# Fitting a nanobody to the helices and loops of Lsr2

How does a binder cover a surface that is both oily and charged? This site on the Lsr2 protein from Micromonosporaceae combines a proline-rich loop with helices where hydrophobic side chains lie among acidic and basic ones. Burying the oily parts is favorable, but stripping water from a charge is costly unless it finds a partner.

The target sequence, possibly one domain of the protein, is: MDSIDDILGDIPLPPYVTAEDVTFAIKAILVHAAEQWPDGPRCRNDRAPHPCRLHRWGRRILDQRGLTERQIHAMIAEQEAPRP

The starting nanobody is: QVQLVESGGGLVQAGGSLRLSCAASGRTYRIIPAGWFRRAPGKEREFVATINWFDGKTFYTDSVKGRFTISRDHAKNTVSLQMNSLRPEDTAVYYCAAEALVETADPVSTIVYWGQGTRVTVSA

Folding the sequences together gives this model.
């Protein structure tokens, strides 16, 4: 436990989650998504063990907003859709 | 871009007090001032105190418990460190730290920003 991230712990959550927070949380989950490796899942962005600090933050924001897994999945699918 | 500006350092005799302040500013999605670290001559930077920006919970390294108090001011976007009963071993450059949640073209990431440091010298 020597990195600055370990000392700071999880990113603190605001008491009220805004629509802007949700937008950034979805982006964080997509960027820091799991990538499957023989020794277990790793963060797509930094290759560290999944879930990474930003992925956890994103999930916690969405949980606090009360979004269901289906809603989250739909929002993720929407952002990954091909561009026109 | 995020800027952290520390102030309040100086020379003080042992047993004295100083109050450090750190103001955070910048154009990014969210800046979360986090706490204070210090670097004594010939040593690596070490943790001193943190505060949860939203709920106010605090954590201190053992050597400063009971003597140092961290606080936050949401209106000024600052964190402060009240240092009482100072000892010569508290002599160091004190750095504030903040996390910024930033969006570049595609990715969301965190960046830890450090102030330039404010020197505290405690004479015997």
């Amino acid at each position: 436990m020597d990195s600055i991230d370990d000392i700071l712990g999880d990113i603190p959550l605001p008491p009220y989650v805004t629509a802007e927070d949700v937008t950034f949380a979805i982006k964080a989950i997509l960027v820091h998504a799991a990538e499957q490796w023989p020794d277990g899942p790793r963060c797509r962005n930094d290759r560290a063990p999944h879930p990474c600090r930003l992925h956890r933050w994103g999930r916690r924001i969405l949980d606090q907003r009360g979004l269901t897994e289906r809603q989250i999945h739909a929002m993720i699918a929407e952002q990954e859709a091909p561009r026109p | 871009q995020v800027q952290l500006v520390e102030s309040g350092g100086g020379l003080v005799q042992a047993g004295g007090s100083l109050r450090l302040s750190c103001a955070a500013s910048g154009r990014t999605y969210r800046i979360i001032p986090a706490g204070w670290f210090r670097r004594a001559p010939g040593k690596e930077r070490e943790f001193v105190a943190t505060i949860n920006w939203f709920d106010g919970k605090t954590f201190y390294t053992d050597s400063v418990k009971g003597r140092f108090t961290i606080s936050r001011d949401h209106a000024k976007n600052t964190v402060s460190l009240q240092m009482n009963s100072l000892r010569p071993e508290d002599t160091a450059v004190y750095y504030c730290a903040a996390e910024a949640l930033v969006e570049t073209a595609d990715p969301v990431s965190t960046i830890v920003y450090w102030g330039q440091g404010t020197r505290v010298t405690v004479s015997a």

All structures here are computer models, and all effects on binding are predicted from them rather than measured. Residues are numbered sequentially along each chain, without an antibody numbering scheme. Substitutions are always in the nanobody, whose binding loops are CDR1, CDR2 and CDR3. Each variant is built on and compared with the best design so far, the current lead.

## 1. Pro107 to Ser

Pro107 sits in CDR3 of the starting design, which has no reliable modelled position on the target. Is it true that a serine here leaves binding about the same?

No, predicted binding is far better, and this variant becomes the current lead. Ser107 only grazes target Lys27, Val31 and Asn45, so the gain may come from releasing proline's constraint on the loop backbone.

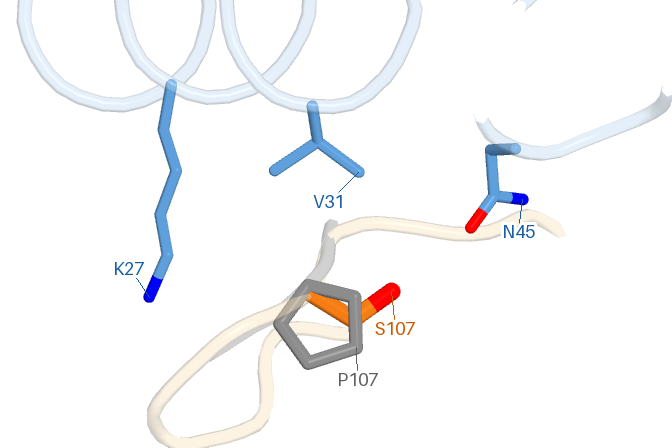
Pro107 to Ser near target Lys27, Val31 and Asn45, with the old side chain gray, the new one orange and target residues blue. Each close-up shows one of several predicted models, with close polar atoms joined by dashes; the discussion ignores those that don't recur across predictions.

## 2. Ile32 to Val and Phe54 to Glu

Ile32 in CDR1 rests on target Pro12, while Phe54 in CDR2 covers Pro12, Leu13, Pro14 and Pro15. Do these two substitutions impair binding?

No, predicted binding is preserved, and the lead stays. Val32 scarcely reaches Pro12. Glu54 keeps target Pro12 and Leu13, hydrogen bonds to the Leu13 backbone and forms a salt bridge with Arg60. Binder Asn52, Trp53 and Thr110 also gain contacts, so gains plausibly offset losses.

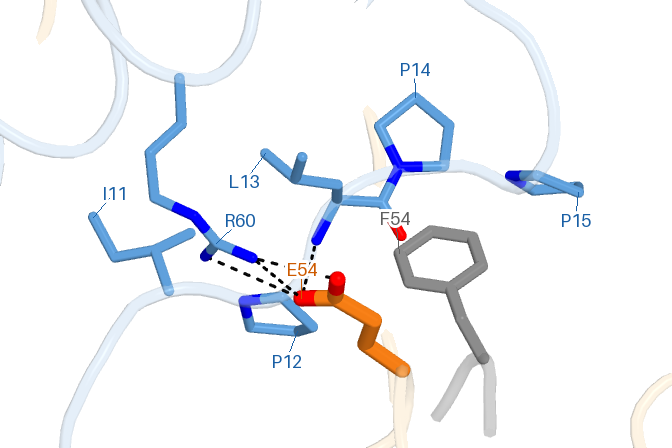
Phe54 to Glu beside target Ile11 through Pro15 and Arg60.

## 3. Leu101 to Ile

Leu101 in CDR3 lies against target Ile11 and Trp57. How does its isomer, isoleucine, affect the bound state?

The modelled complex is about as stable as before, so the lead is unchanged. Ile101 keeps both contacts and adds target Leu54, suggesting that this hydrophobic patch accepts either shape.

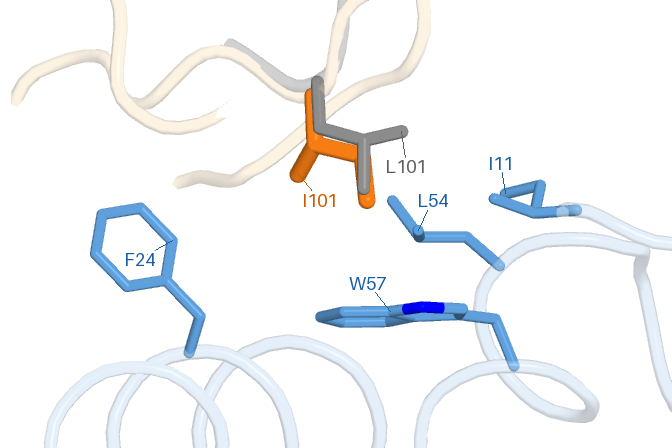
Leu101 to Ile among target Ile11, Phe24, Leu54 and Trp57.

## 4. Phe54 to Glu

The Phe54 ring spans target Pro12 through Pro15. Taken alone, does glutamate here help, hurt or make no difference?

It is predicted to be neutral and is not kept. Glu54 again trades packing on Pro14 and Pro15 for bonds to the Leu13 backbone and Arg60, apparently an even exchange. Meanwhile, binder Arg30 loses its salt bridge to target Asp21 and gains a hydrogen bond to the Pro12 backbone.

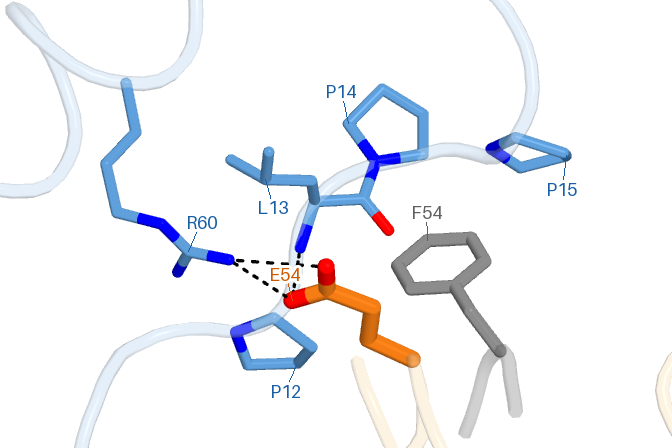
Phe54 to Glu with target Pro12 through Pro15 and Arg60.

## 5. Asn52 to Arg

Asn52 in CDR2 sits against target Pro12. Does arginine raise, lower or preserve binding?

It lowers predicted binding sharply and is dropped. The variant has no dependable placement on the target, perhaps because a long, positive side chain cannot fit where the compact asparagine does.

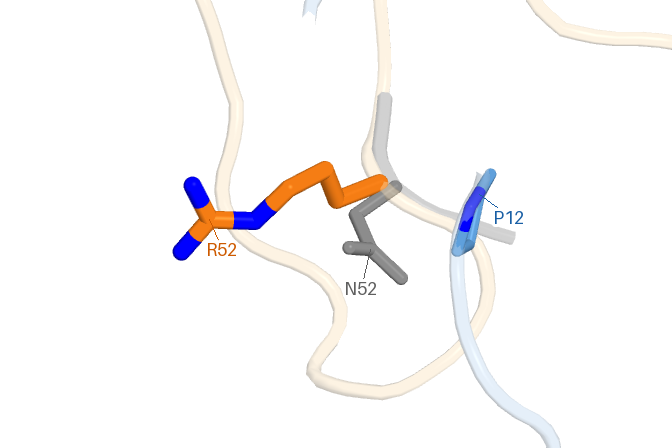
Asn52 to Arg near target Pro12, with the variant laid onto the lead's pose.

## 6. Asn52 to Asp

The same asparagine, beside target Pro12, now becomes aspartate. True or false: the variant and the current lead bind about equally?

True, according to the prediction, and the lead retains asparagine. Asp52 still touches Pro12. Its nearly identical size probably explains the tolerance, despite the added charge.

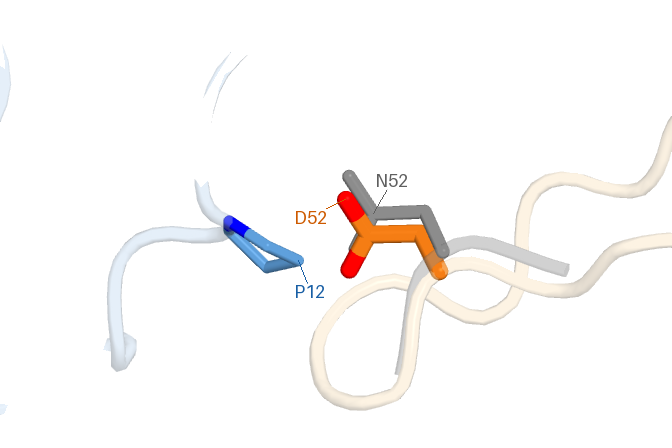
Asn52 to Asp beside target Pro12.

## 7. Tyr29 to Leu and Val102 to Thr

Tyr29 in CDR1 contacts target Glu20, Asp21, Phe24 and Trp57 and hydrogen bonds to Asp21. Val102 in CDR3 has no consistent partner. With both replaced, does the nanobody hold on as well?

No, its predicted hold is far weaker, with no clear docking arrangement, and the lead stands. Leucine lacks tyrosine's ring and hydroxyl, making it the likelier cause, although threonine could also disturb CDR3.

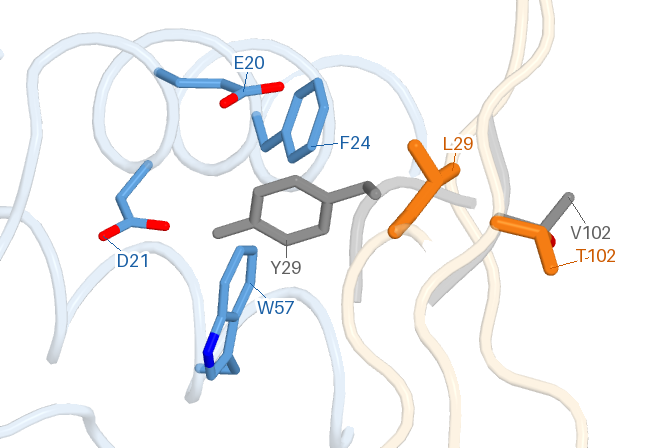
Tyr29 to Leu and Val102 to Thr, with target Glu20, Asp21, Phe24 and Trp57.

## 8. Ser107 to Glu and Val108 to Gln

In CDR3, Ser107 brushes target Lys27, Val31 and Asn45. Val108 nestles against Phe24, Lys27 and Ala28, and its backbone hydrogen bonds to His32. Is it fair to expect similar binding after both substitutions?

No, the variant is predicted to bind far worse and is set aside without a trustworthy pose. Glutamine may be too long and polar for valine's niche, but its effect cannot be separated from the glutamate's.

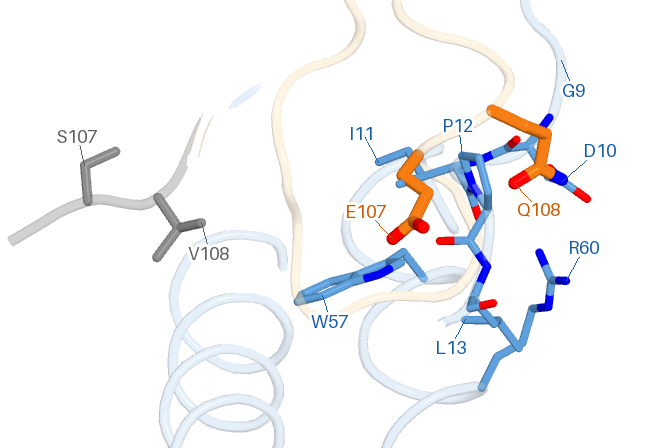
Val108 to Gln and Ser107 to Glu laid onto the lead's pose, with target Gly9 through Leu13, Trp57 and Arg60.

## 9. Arg30 to Asn and Glu99 to Asp

Arg30 in CDR1 touches target Pro14 and forms a salt bridge with Asp21. Glu99 in CDR3 pairs with target Arg53, touches Leu8 and lies near the like-charged Asp5. Does shortening both side chains impair binding?

Yes, severely in the prediction, so the lead remains. No convincing complex emerges. Asparagine has no charge and aspartate has less reach, so both salt bridges may suffer, though either substitution could be responsible.

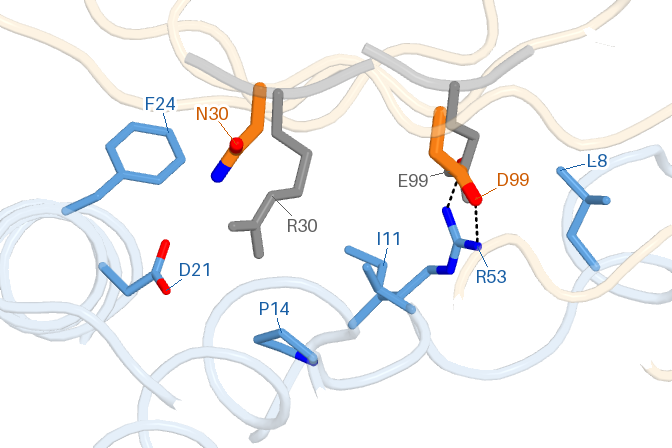
Glu99 to Asp and Arg30 to Asn, with target Leu8, Pro14, Asp21 and Arg53.

## 10. Phe54 to Met

Phe54 lies along target Pro12 through Pro15. What does methionine, also hydrophobic, do to the bound state?

It destabilises the modelled complex and is not carried forward. Met54 touches only Pro15. It seems to give up the ring's broad coverage without the polar bonds that compensate in glutamate's case.

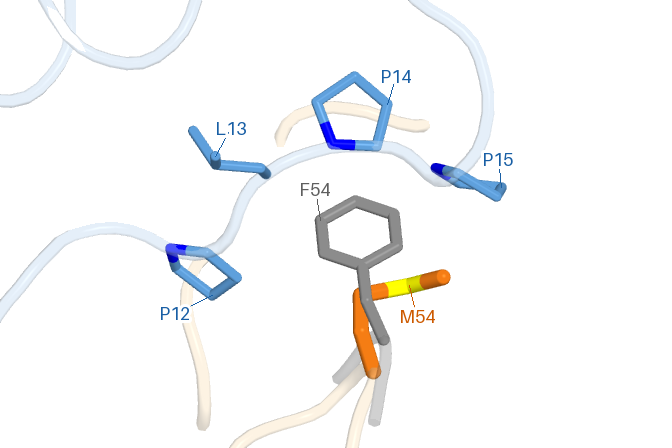
Phe54 to Met against target Pro12, Leu13, Pro14 and Pro15.

## 11. Asp106 to Trp

Asp106 in CDR3 makes only glancing contact with target Lys27 and Val31. Is tryptophan helpful, harmful or neutral?

It is very harmful to predicted binding, leaving no well-defined pose, and is discarded. The sparse contacts do not explain this. Aspartate might support the loop's shape, or tryptophan might be too bulky.

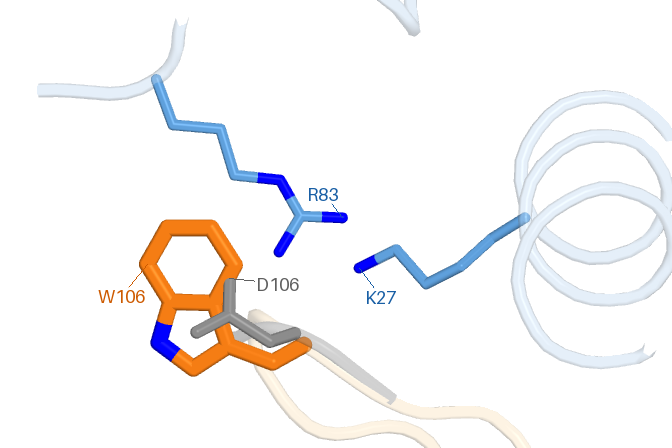
Asp106 to Trp with target Lys27 and Arg83.

## 12. Asn52 to Leu and Ala105 to Glu

Asn52 meets target Pro12, and the backbone of Ala105 in CDR3 hydrogen bonds to target Lys27. Does binding rise, fall or hold steady with this pair?

Predicted binding falls steeply, and the lead is retained. The variant cannot be placed with confidence. Branched leucine may fit poorly at position 52, or glutamate may unsettle CDR3, and this pairing cannot distinguish the two.

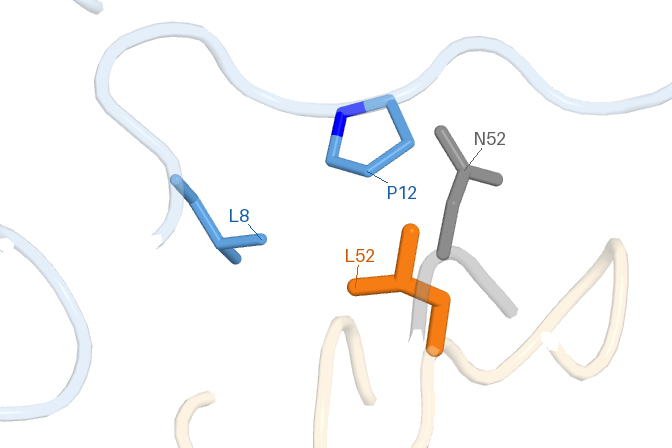
Asn52 to Leu near target Leu8 and Pro12.

## 13. Glu103 to Gly

Glu103 in CDR3 leans on target Phe24 and Lys27, forming a salt bridge with the lysine. Does the nanobody hold on as well without this side chain?

Yes, about as well by prediction, and the lead stays put. Gly103 only skims Phe24. The salt bridge apparently adds little net benefit, as often happens when water competes for both charges.

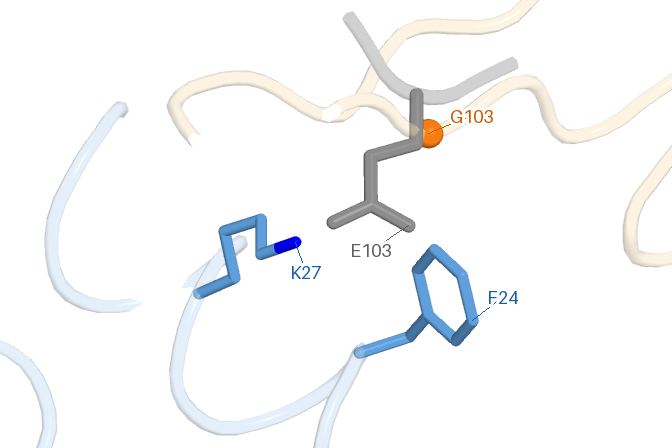
Glu103 to Gly beside target Phe24 and Lys27.

## 14. Arg30 to Gly

Arg30, which contacts target Pro14 and pairs with Asp21, now changes alone. True or false: glycine gives about equal binding?

False. Predicted binding is far worse, no reliable pose remains, and arginine stays. Variant 4 loses the Asp21 salt bridge without harm, so that bond alone is an unlikely explanation. Removing the whole side chain, or making CDR1 more flexible, may matter more.

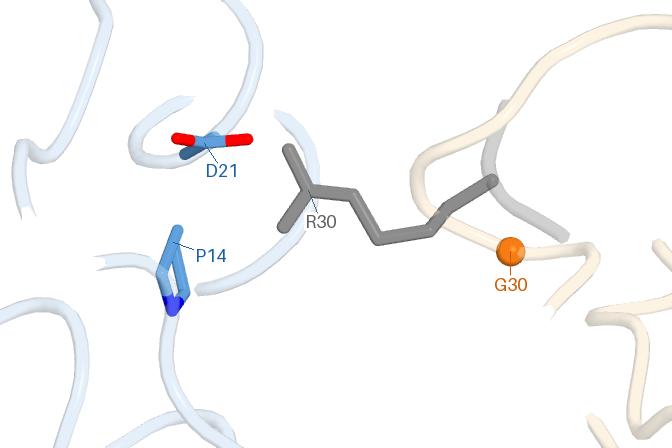
Arg30 to Gly laid onto the lead's pose, with target Pro14 and Asp21.

## 15. Phe54 to Glu and Leu101 to Ile

Phe54 covers target Pro12 through Pro15, and Leu101 touches target Ile11 and Trp57. Is binding impaired when these two substitutions are combined?

Not at all. Predicted binding improves, and this becomes the current lead. Glu54 touches Pro12 and Leu13 and bonds to the Leu13 backbone and Arg60, while Ile101 meets target Leu54 and Trp57. Binder Trp53 gains contact with Pro12, although Arg30 loses its salt bridge and Ile32 and Val112 lose packing.

Each substitution is neutral alone, so the benefit seems to need both. The contacts do not clearly show why.

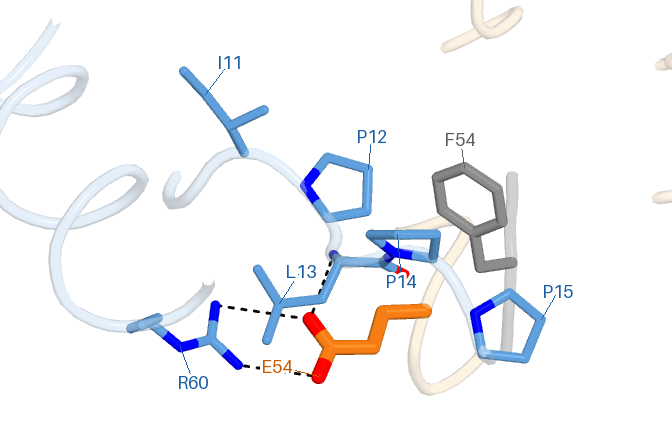
Phe54 to Glu alongside target Ile11 through Pro15 and Arg60.

## 16. Glu54 to Tyr and Glu103 to Val

Glu54 touches target Pro12 and Leu13 and pairs with Arg60, while Glu103 touches target Phe24 and pairs with Lys27. How does replacing both charges affect the bound state?

The modelled complex is stabilised, making this the current lead. Tyr54 covers Pro12 through Pro15, and Val103 rests on Phe24. Binder Ile32 and Asn52 pick up Pro12, and Arg30 regains Asp21, while a few packing contacts disappear, including that of Arg30 with Pro14.

Nonpolar surfaces may suit these rings while costing less to remove from water, but neither substitution can be credited alone.

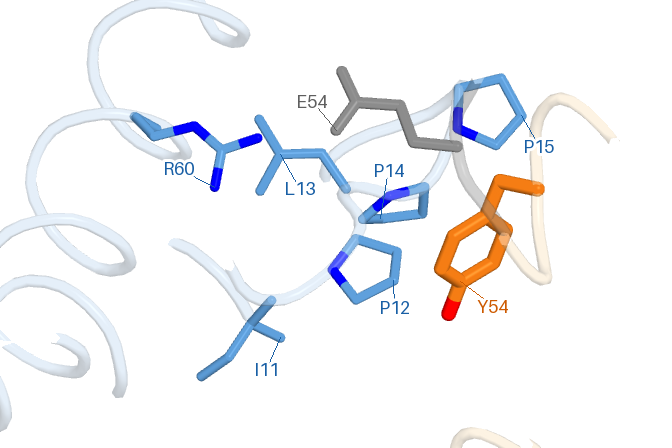
Glu54 to Tyr with target Ile11 through Pro15 and Arg60.

## 17. Ser107 to Gln

In the current lead, Ser107 lightly touches target Lys27 and Val31. Does glutamine help, hurt or change nothing?

It is predicted to be neutral, so serine stays. Gln107 hydrogen bonds to target Asn45 without evident benefit, consistent with the idea that escaping proline is what matters here.

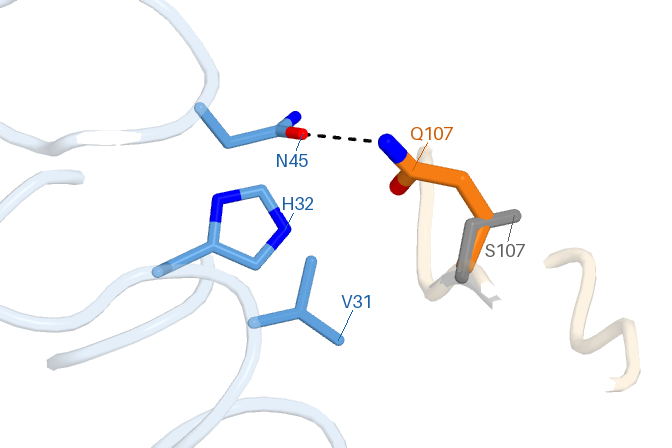
Ser107 to Gln near target Val31, His32 and Asn45.

## What this target wants from a binder

The best design overall is variant 16, which is predicted to bind far better than the start. It carries Phe54 to Tyr, Leu101 to Ile, Glu103 to Val and Pro107 to Ser.

Its sequence is: QVQLVESGGGLVQAGGSLRLSCAASGRTYRIIPAGWFRRAPGKEREFVATINWYDGKTFYTDSVKGRFTISRDHAKNTVSLQMNSLRPEDTAVYYCAAEAIVVTADSVSTIVYWGQGTRVTVSA

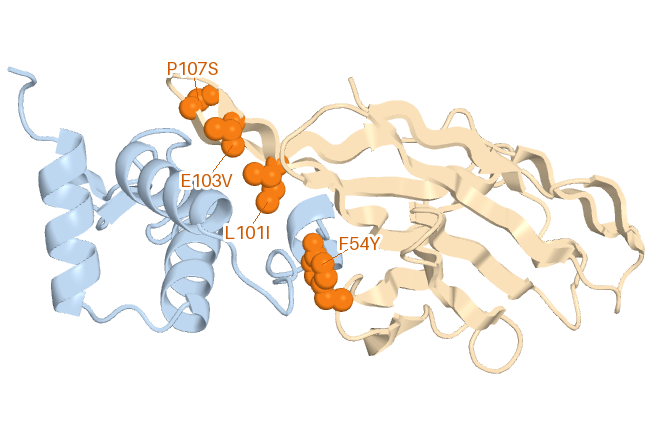
The final complex, with the target pale blue, the binder pale orange and side chains that differ from the start as orange spheres.

The predictions favor broad hydrophobic contact supported by a few polar bonds. The target's proline-rich loop suits an aromatic ring at binder position 54, with glutamate a workable alternative, and a compact asparagine or aspartate at 52. In CDR1, they favor keeping Tyr29 and Arg30, which both engage target Asp21.

Along the helices, the favored design places binder Ile101 on Trp57, Val103 on Phe24, Val108 on Lys27 and Ala28, and Thr110 on Leu54. Binder Glu99 pairs with Arg53, and the CDR3 backbone hydrogen bonds to Lys27 and His32. Binder Val112 and the framework residues Phe37, Phe47 and Trp114 cover target Ile4 and Ile7, although no variant tests them.

The predictions argue against proline at binder position 107, arginine at 52, glycine at 30, tryptophan at 106 and methionine at 54. Replacing Tyr29, Glu99 or Val108 also looks risky, as does leucine at 52 or glutamate at 105, though that evidence comes only from paired substitutions.